User: An isoleucine amid charged helix residues marks this site on ribosomal protein bL9 from Thermus thermophilus.

The target sequence is MKVILLEPLENLGDVGQVVDVKPGYARNYLLPRGLAVLATESNLKALEARIRAQAKRLAERKAEAERLKEILENLTLTIPVRAGETKIYGSVTAKDIAEALSRQHGITIDPKRLALEKPIKELGEYVLTYKPHPEVPIQLKVSVVAQE

The starting minibinder is PSEEEKARVKREIAELNARIAKILDEKEVEDFTFKDLEELISIVKQMRSYARQFKDDPEMQKAFRKEPLLELMAKMAKQ

Here is the predicted structure of the unmutated complex.
Amino acid sequence: MKVILLEPLENLGDVGQVVDVKPGYARNYLLPRGLAVLATESNLKALEARIRAQAKRLAERKAEAERLKEILENLTLTIPVRAGETKIYGSVTAKDIAEALSRQHGITIDPKRLALEKPIKELGEYVLTYKPHPEVPIQLKVSVVAQE
Amino acid sequence: PSEEEKARVKREIAELNARIAKILDEKEVEDFTFKDLEELISIVKQMRSYARQFKDDPEMQKAFRKEPLLELMAKMAKQ
């Protein structure tokens, strides 16, 4: 008889492991004591509920990314930097862009999800792709301007 | 229920388990897409329907003791 352990049991297995046990051991010890479960209709109902909860969390993450898209695509992030004619002293990295968004707009992004192959070294206007979710690409407008 | 109907349902349960196994072989639970989760919901709903239909039939209940379904239950319990 195959059962799923709910607790670690020495010489049998760990929580969440499927183990094959003698039917009498399951019926008279494991199941009545809540140490294991079977794939009953009730337990399948609980499984379905867990899968639906995960689907809901995934949908919520996508919806949150879509709301962020509305906000970010309706702004231009201005980053003042020290510069000469057209070149800046130093560079603007994805981390610098994330920090500027947080400071100026109270918006938190993950700089690892911002597509910036090389740091920005020149003044100008840039459109960068930010992917907070695989299905939700965001076009972020960044204006790198000279600071006094 | 006829022996032919029970045989058909056992084959369907085996096919449902094969679909679970394919998803579990390809991905960890944290990597399931929305499409994967919708398919698993559909499979488990059908499994529930058969479990309810044959609740008093010990031979049919053995069909739900297949490893892919039990593995899915164990993995989802950790989430």
């Amino acid at each position: 008889m195959k059962v799923i352990l709910l607790e670690p049991l020495e010489n049998l297995g760990d929580v969440g492991q499927v183990v094959d046990v003698k039917p009498g051991y399951a019926r008279n010890y494991l199941l009545p004591r809540g140490l294991a479960v079977l794939a009953t209709e009730s337990n399948l109902k609980a499984l379905e509920a867990r899968i639906r909860a995960q689907a809901k969390r995934l949908a919520e993450r996508k919806a949150e990314a879509e709301r962020l898209k509305e906000i970010l695509e309706n702004l231009t992030l201005t980053i003042p930097v020290r510069a000469g004619e057209t070149k800046i002293y130093g560079s603007v990295t994805a981390k610098d862009i994330a920090e500027a968004l947080s400071r100026q707009h109270g918006i938190t992004i993950d700089p690892k999800r911002l597509a910036l192959e090389k740091p920005i070294k020149e003044l100008g206007e840039y459109v960068l792709t930010y992917k907070p979710h695989p299905e939700v690409p965001i076009q972020l407008k960044v204006s790198v301007v000279a600071q006094e | 229920p006829s022996e032919e109907e029970k045989a058909r349902v056992k084959r369907e349960i085996a096919e449902l388990n094969a679909r679970i196994a394919k998803i579990l072989d390809e991905k960890e639970v944290e990597d399931f897409t929305f499409k994967d989760l919708e398919e698993l919901i559909s499979i488990v709903k059908q499994m529930r329907s058969y479990a309810r239909q044959f609740k008093d039939d010990p031979e049919m209940q053995k069909a739900f003791r297949k490893e892919p379904l039990l593995e899915l239950m164990a993995k989802m319990a950790k989430q």

How do they meet?

Reply: Every structure and binding outcome here is computed, not measured. The binder's second helix follows the target helix, with binder Leu37, Leu40 and Ile41 around that isoleucine, Ile51. Its fourth helix spans target Leu47 and the strands carrying Ile4 and Val18. Each binder variant is compared with the parent sequence, the best design so far.

User: What does Lys62Glu + Arg65Asn + Met76Ile do?

Reply: Predicted binding is essentially unchanged, so the parent stays. In a binder loop, Asn65 gains contact with target Leu38 and a hydrogen bond to the Ala39 backbone. Binder Ile76 meets target Leu47, Arg50 and Ile51 as methionine does, while position 62 has no steady partner either way.

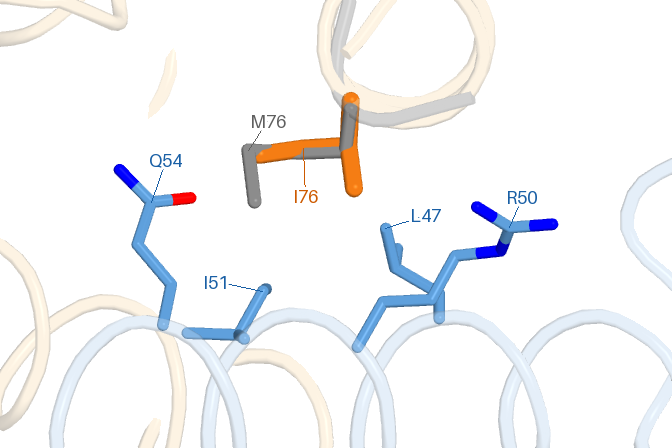
Met76Ile, with the old side chain gray, the new one orange, and target Leu47, Arg50 and Ile51 blue. Each close-up shows one of several predicted models, with close polar atoms joined by dashes; the text goes by what most predictions agree on, which may be fewer bonds.

User: And Arg65Asn + Ala74Tyr + Met76Ile?

Reply: This variant comes out ahead in the prediction and becomes the parent. Binder Asn65 and Ile76 behave much as just described. On the fourth helix, alanine reaches only target Gly16, whereas Tyr74 also covers Ile4 and Val15. Burying that nonpolar patch probably explains the gain, although the previous variant also differs at position 62.

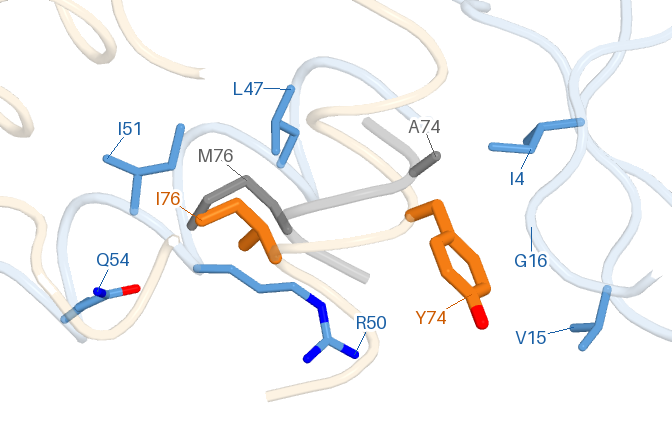
Ala74Tyr and Met76Ile with target Ile4, Val15, Gly16, Leu47 and Ile51.

User: How about Ile41Glu + Asn65Met + Met73Leu?

Reply: Computed binding goes down sharply. Binder Glu41 forms a salt bridge with target Arg52, but gives up Ile51 and sits near the like-charged Glu48. Binder Met65 loses the backbone hydrogen bond, and Leu73 keeps target Leu47 without Ala39 or Asn43. Any of these could contribute.

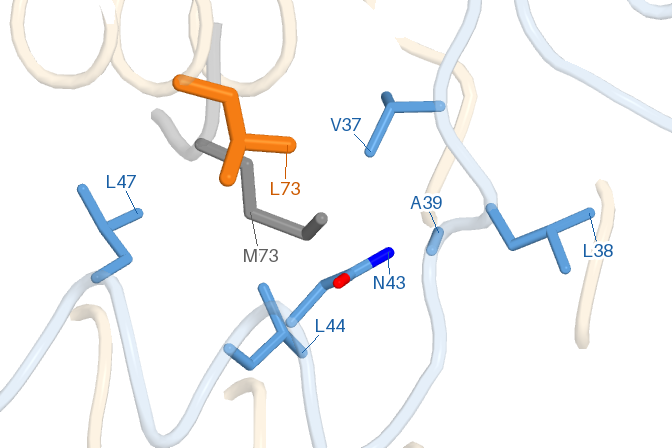
Met73Leu with target Ala39, Asn43 and Leu47.

User: What happens with Asn65Tyr + Leu70Val + Tyr74Leu?

Reply: It underperforms in silico. The binder shifts, with Tyr65 hydrogen bonding to target Thr40 instead of Ala39. Binder Val70 trades leucine's broad seat on the strands for target Leu6 and Val15, and binder Leu74 only grazes Leu6. The smaller side chains may anchor the fourth helix less well.

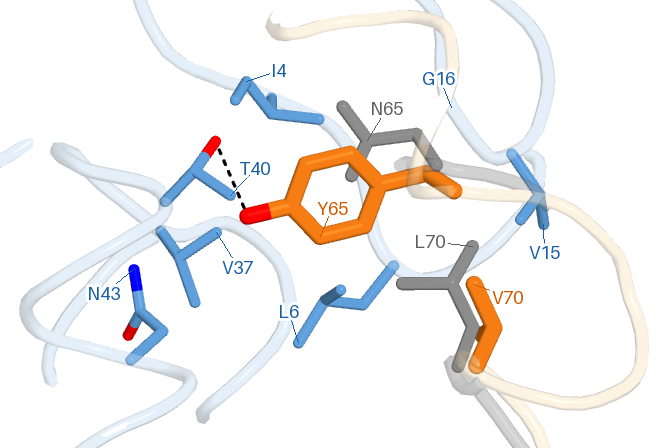
Asn65Tyr and Leu70Val, with the old binder overlaid on the new pose, near target Ile4, Leu6, Val15 and Thr40.

User: And Arg52Lys + Met73Val?

Reply: Predicted binding is reduced. Binder Lys52 keeps the positive charge but not arginine's salt bridge to target Glu41. Binder Val73 hardly reaches the surface that methionine covers at target Ala39, Asn43 and Leu47. Reach may matter at both positions.

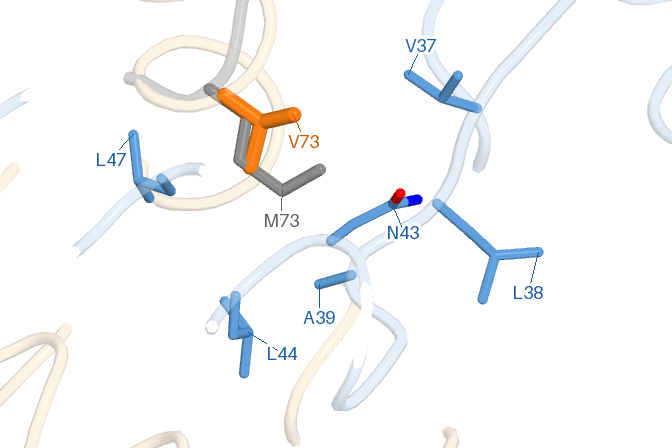
Met73Val with target Val37, Ala39, Asn43 and Leu47.

User: What about Leu37Phe + Leu69Met?

Reply: The pair is predicted to be damaging. Binder Phe37 retains leucine's partners and adds target Leu58, while binder Met69 holds target Leu44 but loses Ala39. The backbone hydrogen bond between binder Val29 and target Gln54 also disappears, so the new shapes may disturb the fit.

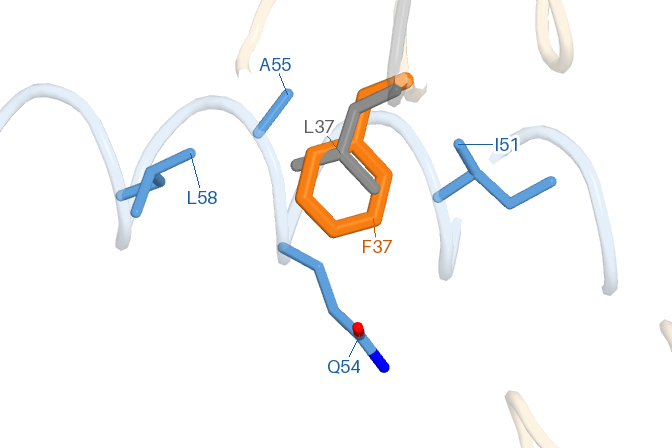
Leu37Phe with target Ile51, Gln54, Ala55 and Leu58.

User: How does Lys45Tyr + Ala51Ile + Ala77Asp fare?

Reply: It is predicted to be tolerated, with no clear gain, and is not carried forward. Binder Tyr45 removes a positive charge near target Arg52, binder Ile51 adds contact with target Leu44, and binder Asp77 forms a salt bridge with target Arg50. These favorable-looking contacts don't explain the flat result.

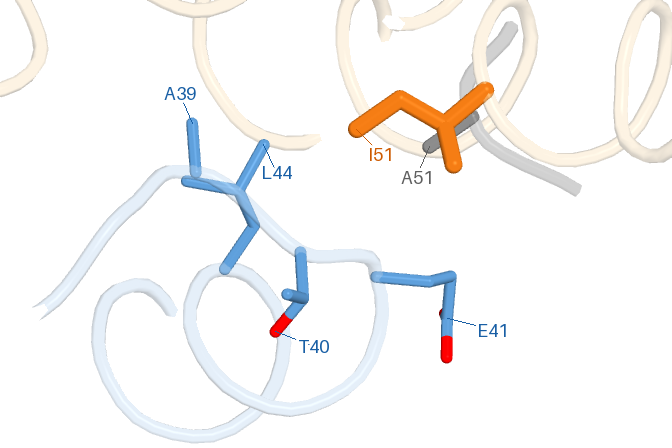
Ala51Ile with target Glu41 and Leu44.

User: And Lys45Arg + Asn65Glu + Tyr74Ala?

Reply: This one comes out behind in the prediction. Binder Arg45 gains a salt bridge to target Glu48, but binder Glu65 loses the hydrogen bond to target Ala39, and binder Ala74 cannot reach target Val15. Those losses plausibly outweigh the new charge pair.

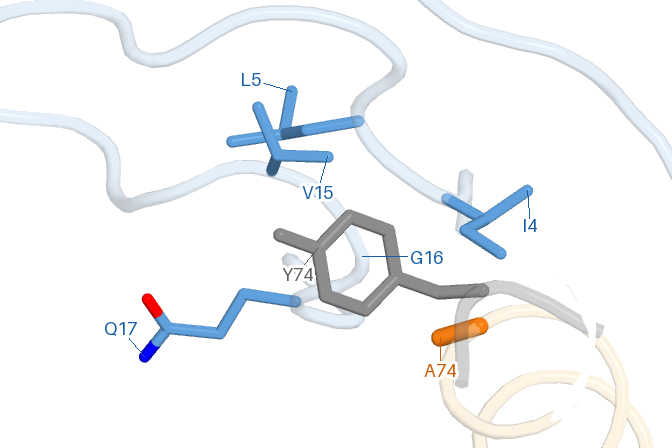
Tyr74Ala with target Ile4, Val15 and Gly16.

User: What does Thr33Ile + Asn65Met + Leu69Tyr do?

Reply: Computed binding goes down. Ile33, in a binder loop, picks up target Glu135. Binder Met65 still touches target Leu38 but lacks asparagine's hydrogen-bonding amide, and binder Tyr69 keeps only target Leu44. Both lose their hold on target Ala39, a possible cause.

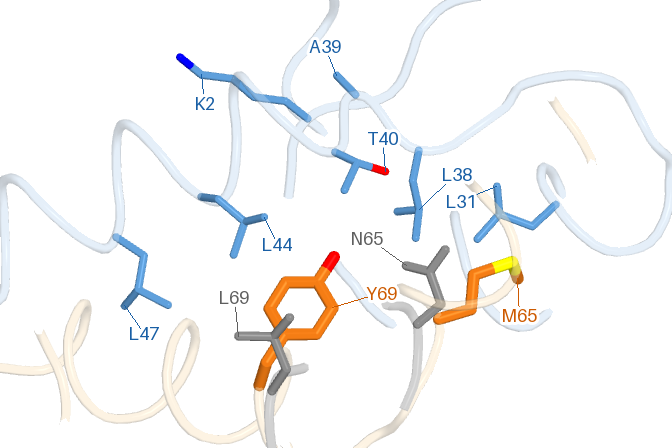
Leu69Tyr and Asn65Met with target Leu38, Ala39 and Leu44.

User: How about Glu30Pro + Phe34Asp?

Reply: It comes out slightly ahead in the prediction and becomes the parent. The contacts don't show why: binder Pro30 merely brushes target Arg61, while binder Asp34 gives up phenylalanine's contact with target Ala55 and lies near the like-charged Glu135. Proline might stiffen its loop, but its effect isn't isolated.

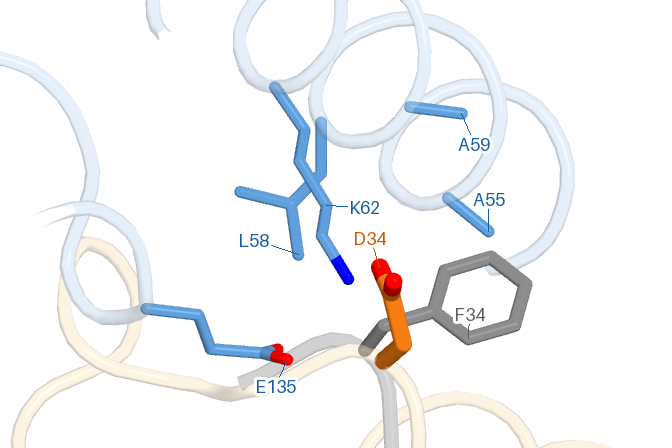
Phe34Asp with target Ala55, Leu58 and Glu135.

User: And Lys45Arg + Gln61Met?

Reply: Predicted binding is reduced. Binder Arg45 again pairs with target Glu48 while remaining near the positive Arg52. Binder Met61 only skims target Ala39, where glutamine has no steady contact. Elsewhere, binder Asn65 and Leu69 lose contact with target Leu38 and Ala39 respectively, which may be the cost.

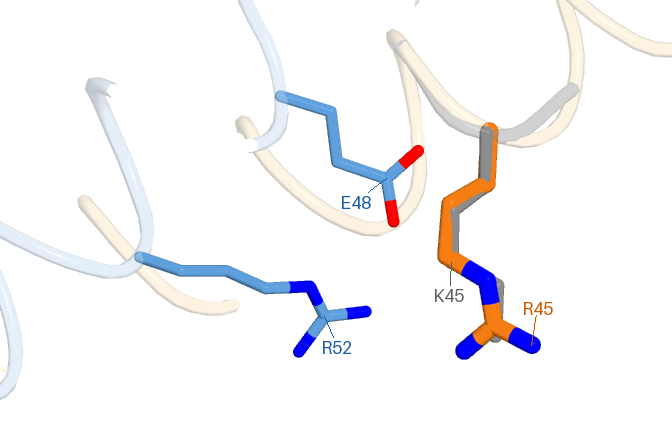
Lys45Arg with target Glu48 and Arg52.

User: What happens with Asp34Glu + Tyr74Ala?

Reply: The variant underperforms in silico. Binder Glu34 escapes the repulsion from target Glu135 and touches Leu58, but binder Ala74 loses target Ile4 and Val15. Uncovering that patch seems the likelier cause.

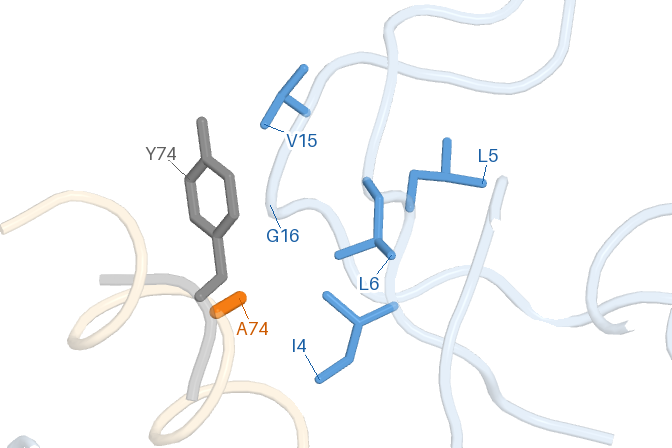
Tyr74Ala with target Ile4, Leu6, Val15 and Gly16.

User: What about Pro1Ser + Met47Leu + Lys62Glu?

Reply: Predicted binding is improved, making this the parent. On the binder's third helix, Glu62 rests against target Met1, whereas lysine has no steady partner. Binder position 1 stays off the interface, and position 47 still only grazes target Leu44. Lys62Glu also appears in an earlier neutral variant, so the credit is uncertain.

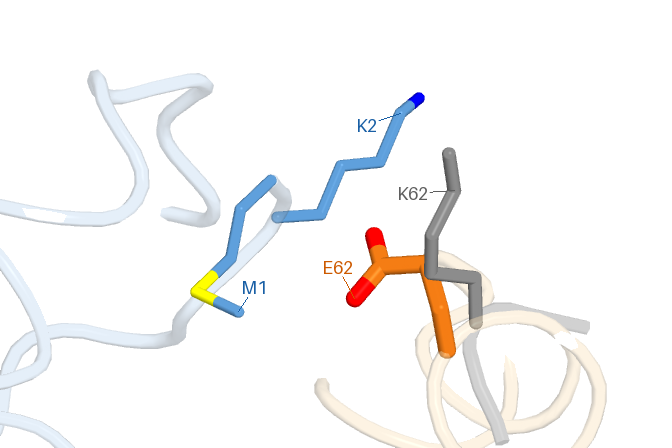
Lys62Glu with target Met1 and Lys2.

User: And Glu62Lys + Phe64Leu + Tyr74Ala?

Reply: Computed binding goes down steeply. Binder Lys62 loses target Met1, and binder Ala74 keeps target Ile4 without Val15 or Gly16. Binder position 64 scarcely meets target Ala39 either way. Every variant that removes Tyr74 falls behind, suggesting the ring matters, though it never changes alone.

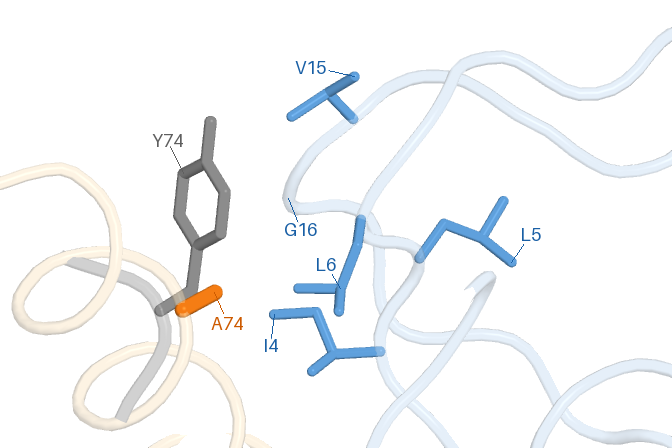
Tyr74Ala with target Ile4, Leu5, Val15 and Gly16.

User: Which design is best overall?

Reply: The one carrying Pro1Ser + Glu30Pro + Phe34Asp + Met47Leu + Lys62Glu + Arg65Asn + Ala74Tyr + Met76Ile. It comes out far ahead of the start in the prediction, with a confidently modelled interface.

Its sequence is SSEEEKARVKREIAELNARIAKILDEKEVPDFTDKDLEELISIVKQLRSYARQFKDDPEMQEAFNKEPLLELMYKIAKQ

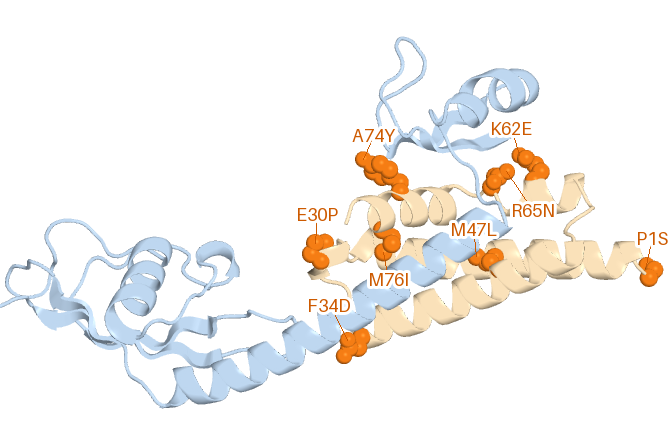
The whole complex, with the target pale blue, the binder pale orange, and side chains that differ from the start as orange spheres.

User: What does this target want from a binder?

Reply: The predictions favor nonpolar cover over both helix and strands. Binder Leu37, Leu40, Ile41, Val44, Leu72 and Ile76 cover the ridge formed by target Leu44, Leu47 and Ile51, while binder Leu70 and an aromatic ring at 74 cover the patch around target Ile4. The target loop at Leu38 and Ala39 appears to suit a binder with hydrogen-bonding Asn65, compact Leu69 and long, flexible Met73. Binder Arg48 and Arg52 supply salt bridges to the target's glutamates, and binder Glu62 may help at the edge.

The predictions disfavor variants that put a charge at binder position 41, shorten 70, 73 or 74, replace Asn65 or Arg52, or enlarge 37 and 69, although these mutations all come in combinations. An extra salt bridge, as from binder Arg45, is no guarantee of better computed binding.